How does a small protein grip a surface whose few greasy side chains are surrounded by charge? The helical site considered here, on a bacterial phosphoribosyl-ATP pyrophosphatase, posed that problem: an isoleucine and a valine lay among glutamates and lysines, which are costly to take out of water without a partner.

The target sequence: MTEQNHILDAVYGVILARKATQTENSYTASLMRKGLDSVLKKVGEEATELVIAGKGGVADEVVYEAADLFFHTLLLLSYQDIPLERVYTELRRRFGISGIDEKNSRTT

The starting design, a 76-residue helical minibinder: LSAEERRDLRLLAALARQQAALYVFLGQKDDGEEFLRTLRRKIRRWFPDPGRAERYPAMFARAFREELARLRRAQQ

Every structure and outcome here reflects a computational prediction of the interface, not a laboratory measurement. Each variant was made by mutating the incumbent, the best binder so far, and was compared with it.

At the start, binder residues Leu12, Leu15, Leu39, Ile43, Trp46 and Phe60 surrounded the target's Ile52. Around this cluster, salt bridges joined binder Asp8 to target Lys55, binder Asp30 to target Lys41, and binder Lys42 and Arg45 to target glutamates.

The first variant combined p.Gln19Tyr in helix 1 with p.Gln28Asn in the following loop, and was a far poorer predicted binder. Gln19 had lain against target Glu45 and hydrogen-bonded to Thr48, while Gln28 had hydrogen-bonded to target Ser38 and touched Lys41. The variant could not be placed reliably. A bulky ring or a shortened amide might each have broken a hydrogen bond, but their effects could not be separated.

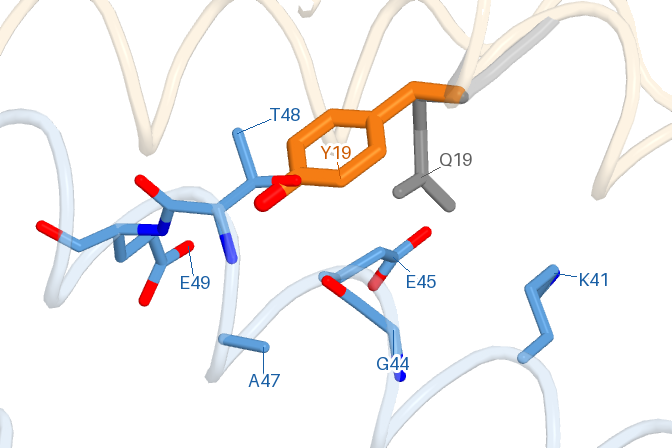
The p.Gln19Tyr mutation overlaid on the earlier pose, with the old side chain gray, the new one orange and target residues, including Glu45 and Thr48, blue. Here and below, any dashes link polar atoms that lie close in one sampled model; the text goes by what most predictions agree on, which may be fewer bonds.

With p.Phe35His in helix 2, predicted affinity decreased. Phe35 had rested against target Glu45, and no dependable binding arrangement emerged with histidine. The smaller, more polar ring perhaps made a worse packing surface.

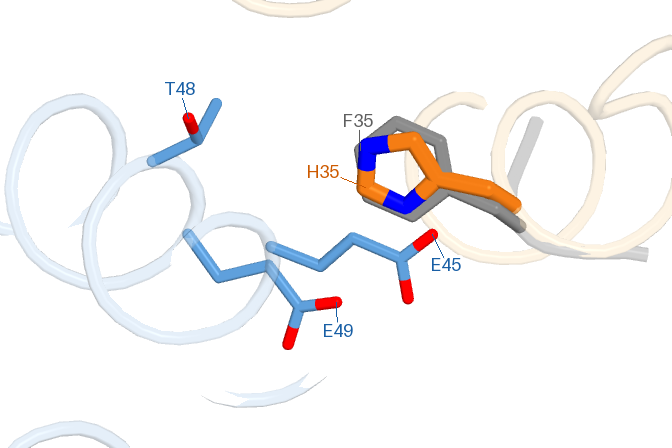
The p.Phe35His mutation beside target Glu45, Thr48 and Glu49.

The helix 1 mutation p.Leu26Phe came out behind in the prediction. Phenylalanine met the same target residues as leucine, Asp37, Leu40 and Lys41, and binder Glu4 even gained a salt bridge to target Lys55. The contacts did not explain the loss.

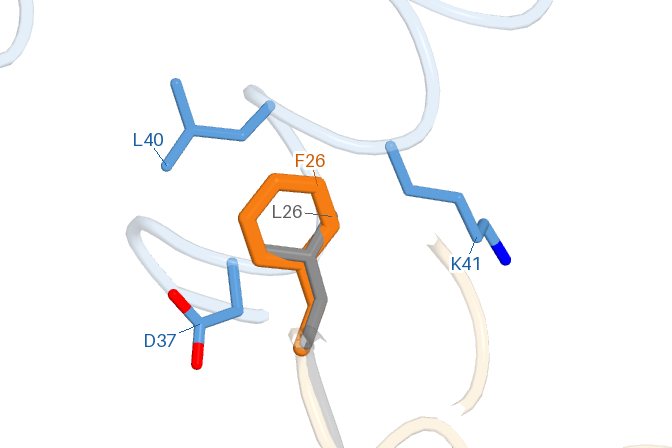
The p.Leu26Phe mutation with target Asp37, Leu40 and Lys41.

In the loop after helix 2, p.Phe47His was strongly disfavored by the calculation. Phe47 had covered target Lys55 and Gly56, whereas the variant's position was uncertain. A lysine's hydrocarbon stem and a glycine's exposed backbone plausibly suited a nonpolar ring better.

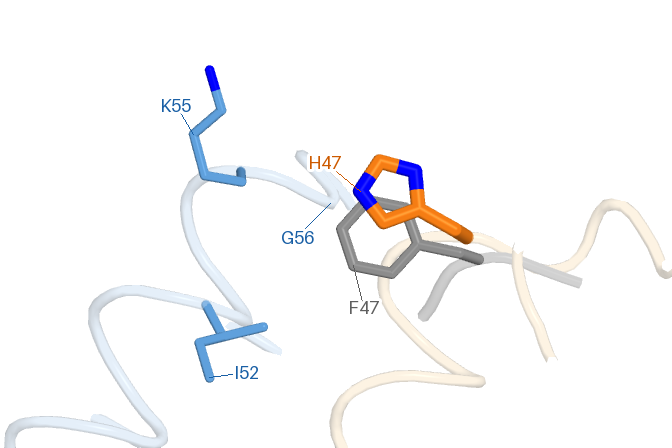
The p.Phe47His mutation overlaid on the earlier pose, near target Ile52, Lys55 and Gly56.

Predicted affinity was lower for p.Trp46Arg in helix 2. Tryptophan had spanned target Glu49, Ile52, Ala53, Glu61 and Glu65, hydrogen-bonding to Glu61. Arginine offered those glutamates an opposite charge, yet gave no trustworthy complex, suggesting that covering Ile52 and Ala53 mattered more.

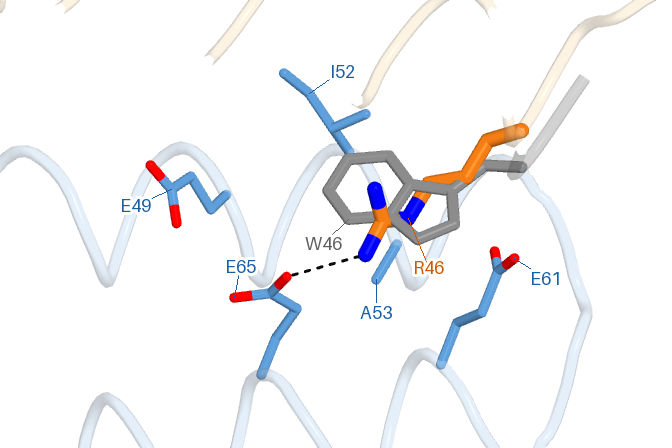
The p.Trp46Arg mutation among target Glu49, Ile52, Ala53, Glu61 and Glu65.

Pairing p.Gln18Phe in helix 1 with p.Pro50Ala in helix 3 gave a better predicted binder. Neither original residue had made steady contact with the target. Phe18 now grazed target Thr48, Ala50 stayed out of contact, and binder Leu22 settled against target Gly44. Added nonpolar contact or a steadier helix could have been responsible. Both mutations were carried forward in the new incumbent.

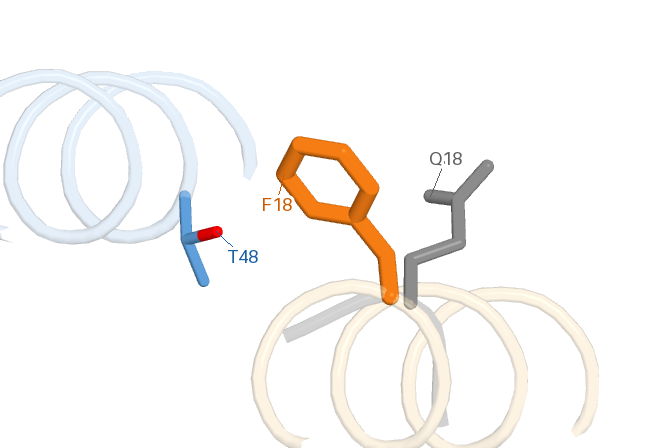
The p.Gln18Phe mutation near target Thr48.

The variant with p.Tyr23Ala in helix 1 and p.Phe47Trp came out far behind in the prediction. Tyr23 had leaned on target Lys41 and hydrogen-bonded to Glu45, and Phe47 had by now reached target Ile52 as well as Lys55 and Gly56. No reliable placement remained. Alanine could not supply that hydrogen bond and tryptophan may have crowded the loop, though neither could be blamed alone.

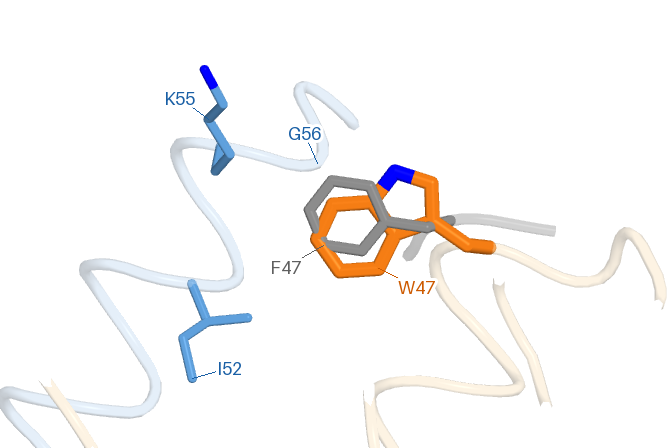
The p.Phe47Trp mutation with target Ile52, Lys55 and Gly56.

With p.Leu39Lys in helix 2, predicted affinity decreased sharply. Leu39 had belonged to the cluster around target Ile52, and the lysine variant had no well-defined binding mode. Putting a charge into that cluster probably cost more than nearby glutamates could repay.

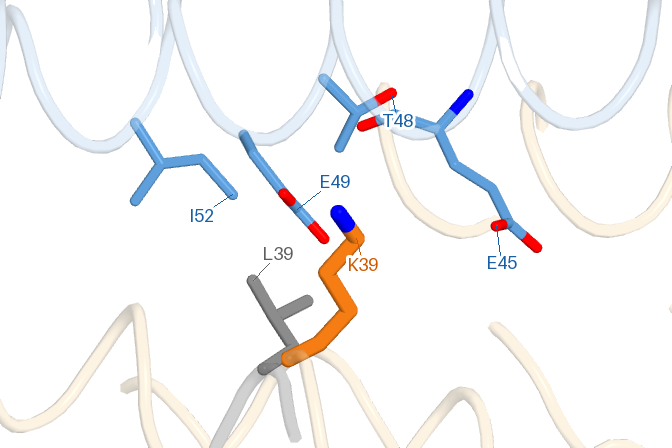
The p.Leu39Lys mutation overlaid on the earlier pose, near target Glu45, Thr48, Glu49 and Ile52.

The calculation heavily disfavored p.Leu15Tyr in helix 1. Leucine had nestled against target Thr48, Val51 and Ile52. The variant's contacts could not be established, but a longer ring with a polar tip may have fitted this largely nonpolar spot badly.

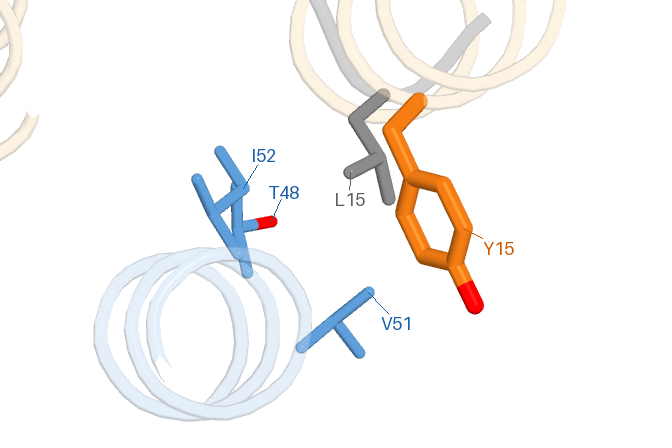
The p.Leu15Tyr mutation beside target Thr48, Val51 and Ile52.

Further along helix 1, p.Leu22Val made a poorer predicted binder. Leucine had covered target Gly44, while valine only brushed target Lys41. Binder Gln19 gained contact with Gly44 and a hydrogen bond to the Lys41 backbone, apparently without compensating. Valine's shorter reach and weaker preference for helices were both plausible causes.

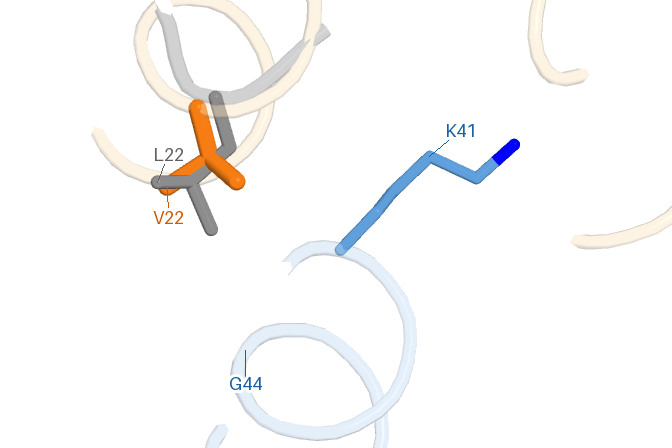
The p.Leu22Val mutation with target Lys41 and Gly44.

Combining p.Leu26Trp with p.Lys42Tyr in helix 2 left predicted affinity much lower. Leu26 had sat against target Asp37, Leu40 and Lys41, and binder Lys42 had formed salt bridges with target Glu49 and Glu65. The new complex was too uncertain to read. Lost charge pairing, excess bulk at position 26, or both could have done the damage.

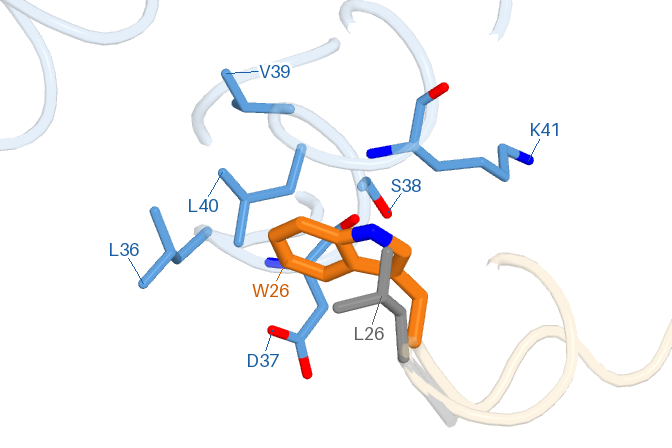
The p.Leu26Trp mutation overlaid on the earlier pose, with target residues including Asp37, Leu40 and Lys41.

With p.Tyr23Arg, predicted affinity increased greatly. Arginine kept tyrosine's contact with target Lys41 and replaced the hydrogen bond to target Glu45 with a salt bridge. That pairing seemingly outweighed both the nearby positive charge of Lys41 and a lost contact between binder Leu15 and target Val51. This variant became the incumbent.

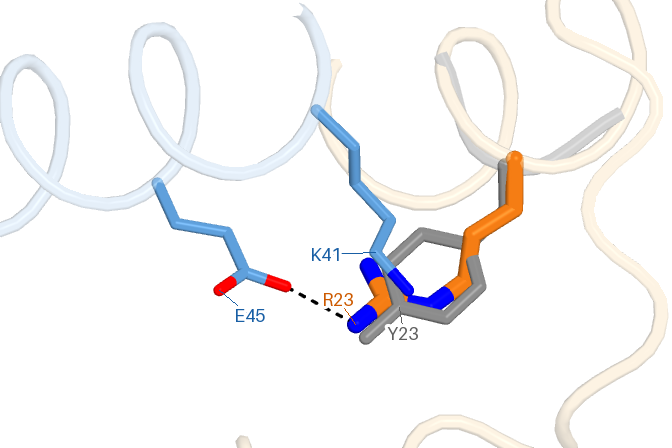
The p.Tyr23Arg mutation beside target Lys41 and Glu45.

Together, p.Leu11Trp in helix 1 and p.Trp46Tyr were disfavored by the calculation. Leu11 had lain along target Lys55, whereas Trp11 merely skimmed target Val51. Tyr46 kept most of tryptophan's partners, but lost target Glu49 and hydrogen-bonded to Glu65 instead of Glu61. Either loss of packing might have accounted for the result.

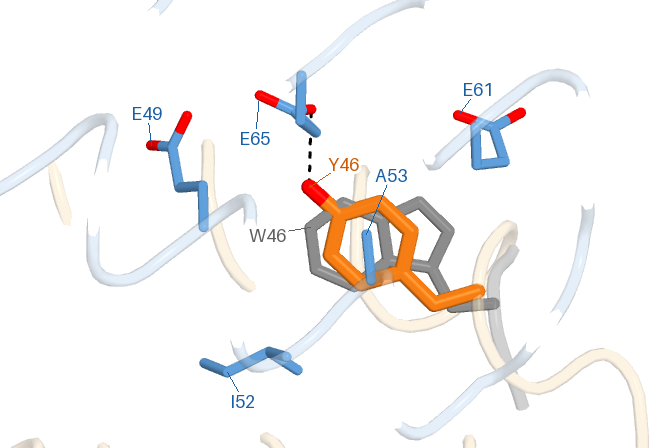
The p.Trp46Tyr mutation among target Glu49, Ile52, Ala53, Glu61 and Glu65.

The p.Leu26Tyr variant was a much poorer predicted binder. Tyrosine retained target Asp37 and Leu40 but lost Lys41. Binder Gln28 also lost hydrogen bonds to target Ser38 and Lys41, and binder Leu11 left target Lys55, although binder Leu15 regained target Val51. Every variant with an aromatic residue at position 26 had fallen behind, suggesting that rings fitted this end of the helix poorly.

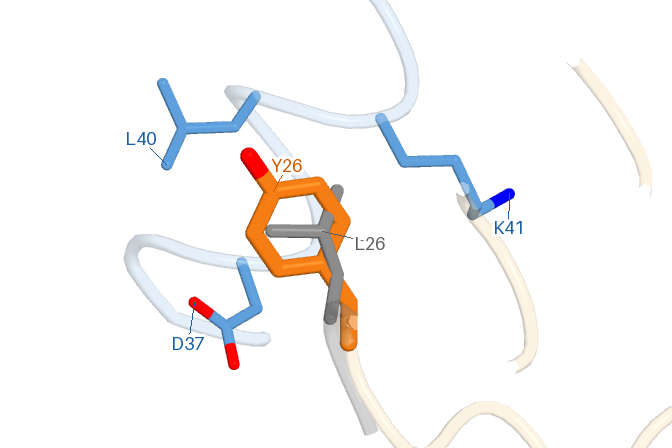
The p.Leu26Tyr mutation with target Asp37, Leu40 and Lys41.

After p.Trp46Met, predicted affinity was essentially unchanged, and the incumbent stayed. Methionine preserved contact with target Ile52, Ala53, Glu61 and Glu65, giving up Glu49 and the hydrogen bond to Glu61. Meanwhile, binder Lys42 gained a salt bridge to target Asp68. Read alongside the arginine variant, this suggested that nonpolar coverage mattered more here than the hydrogen bond, though the new bridge may have offset a loss.

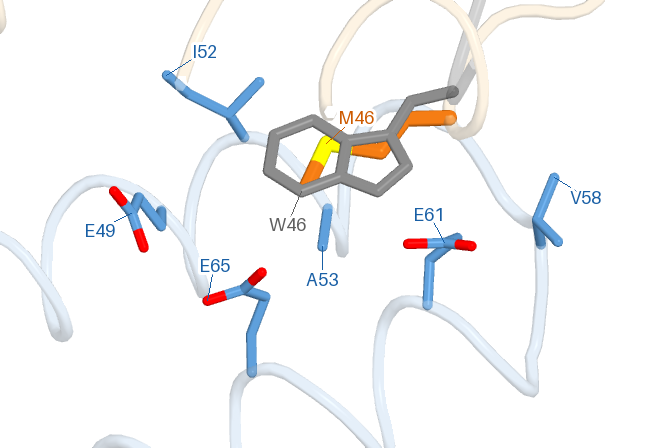
The p.Trp46Met mutation with target residues including Ile52, Ala53, Glu61 and Glu65.

In helix 1, p.Leu12Met came out ahead in the prediction and was kept. Methionine touched target Ile52 as leucine had, while binder Leu15 recovered target Val51 and binder Phe18 came to rest on target Gly44. The flexible, unbranched side chain may have let the helix seat more snugly.

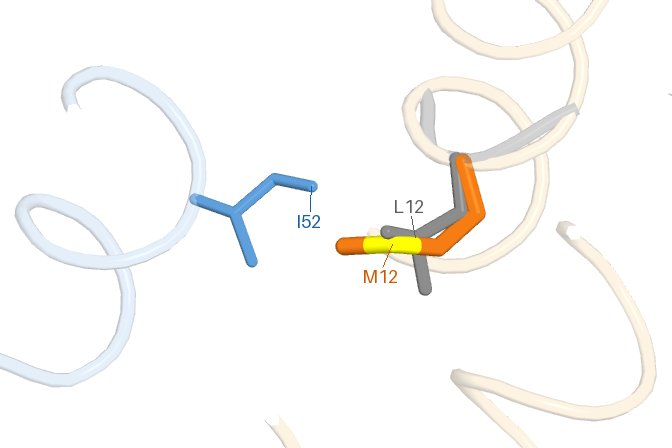
The p.Leu12Met mutation beside target Ile52.

The best design overall carried p.Leu12Met, p.Gln18Phe, p.Tyr23Arg and p.Pro50Ala. It was a far better predicted binder than the starting design, with a confidently modelled interface.

Its sequence: LSAEERRDLRLMAALARFQAALRVFLGQKDDGEEFLRTLRRKIRRWFPDAGRAERYPAMFARAFREELARLRRAQQ

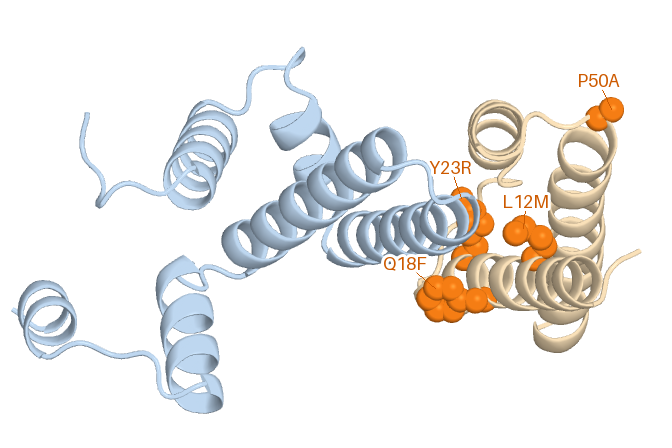
The whole final complex, with the target pale blue, the binder pale orange and side chains that differ from the start as orange spheres.

For this target, the predictions favored a nonpolar collar around Ile52, built from binder Met12, Leu15, Leu39, Ile43, Phe47 and Phe60, with tryptophan or methionine at position 46. They also favored leucine at binder position 22 over target Gly44, joined there by Phe18, whose benefit was never separated from that of Ala50. At the rim, the clearest gain came from binder Arg23 pairing with target Glu45. The best design also retained the salt bridges of its Asp8, Asp30, Lys42 and Arg45 and the hydrogen bonds of its Gln19 and Gln28, though none of these was tested alone.

The predictions disfavored positive charge at binder positions 39 and 46, histidine in place of Phe35 or Phe47, valine at 22, tyrosine at 15 and aromatic rings at 26. On this charged surface, they favored closely fitting nonpolar side chains at the center, with charges placed around them within reach of an opposite partner.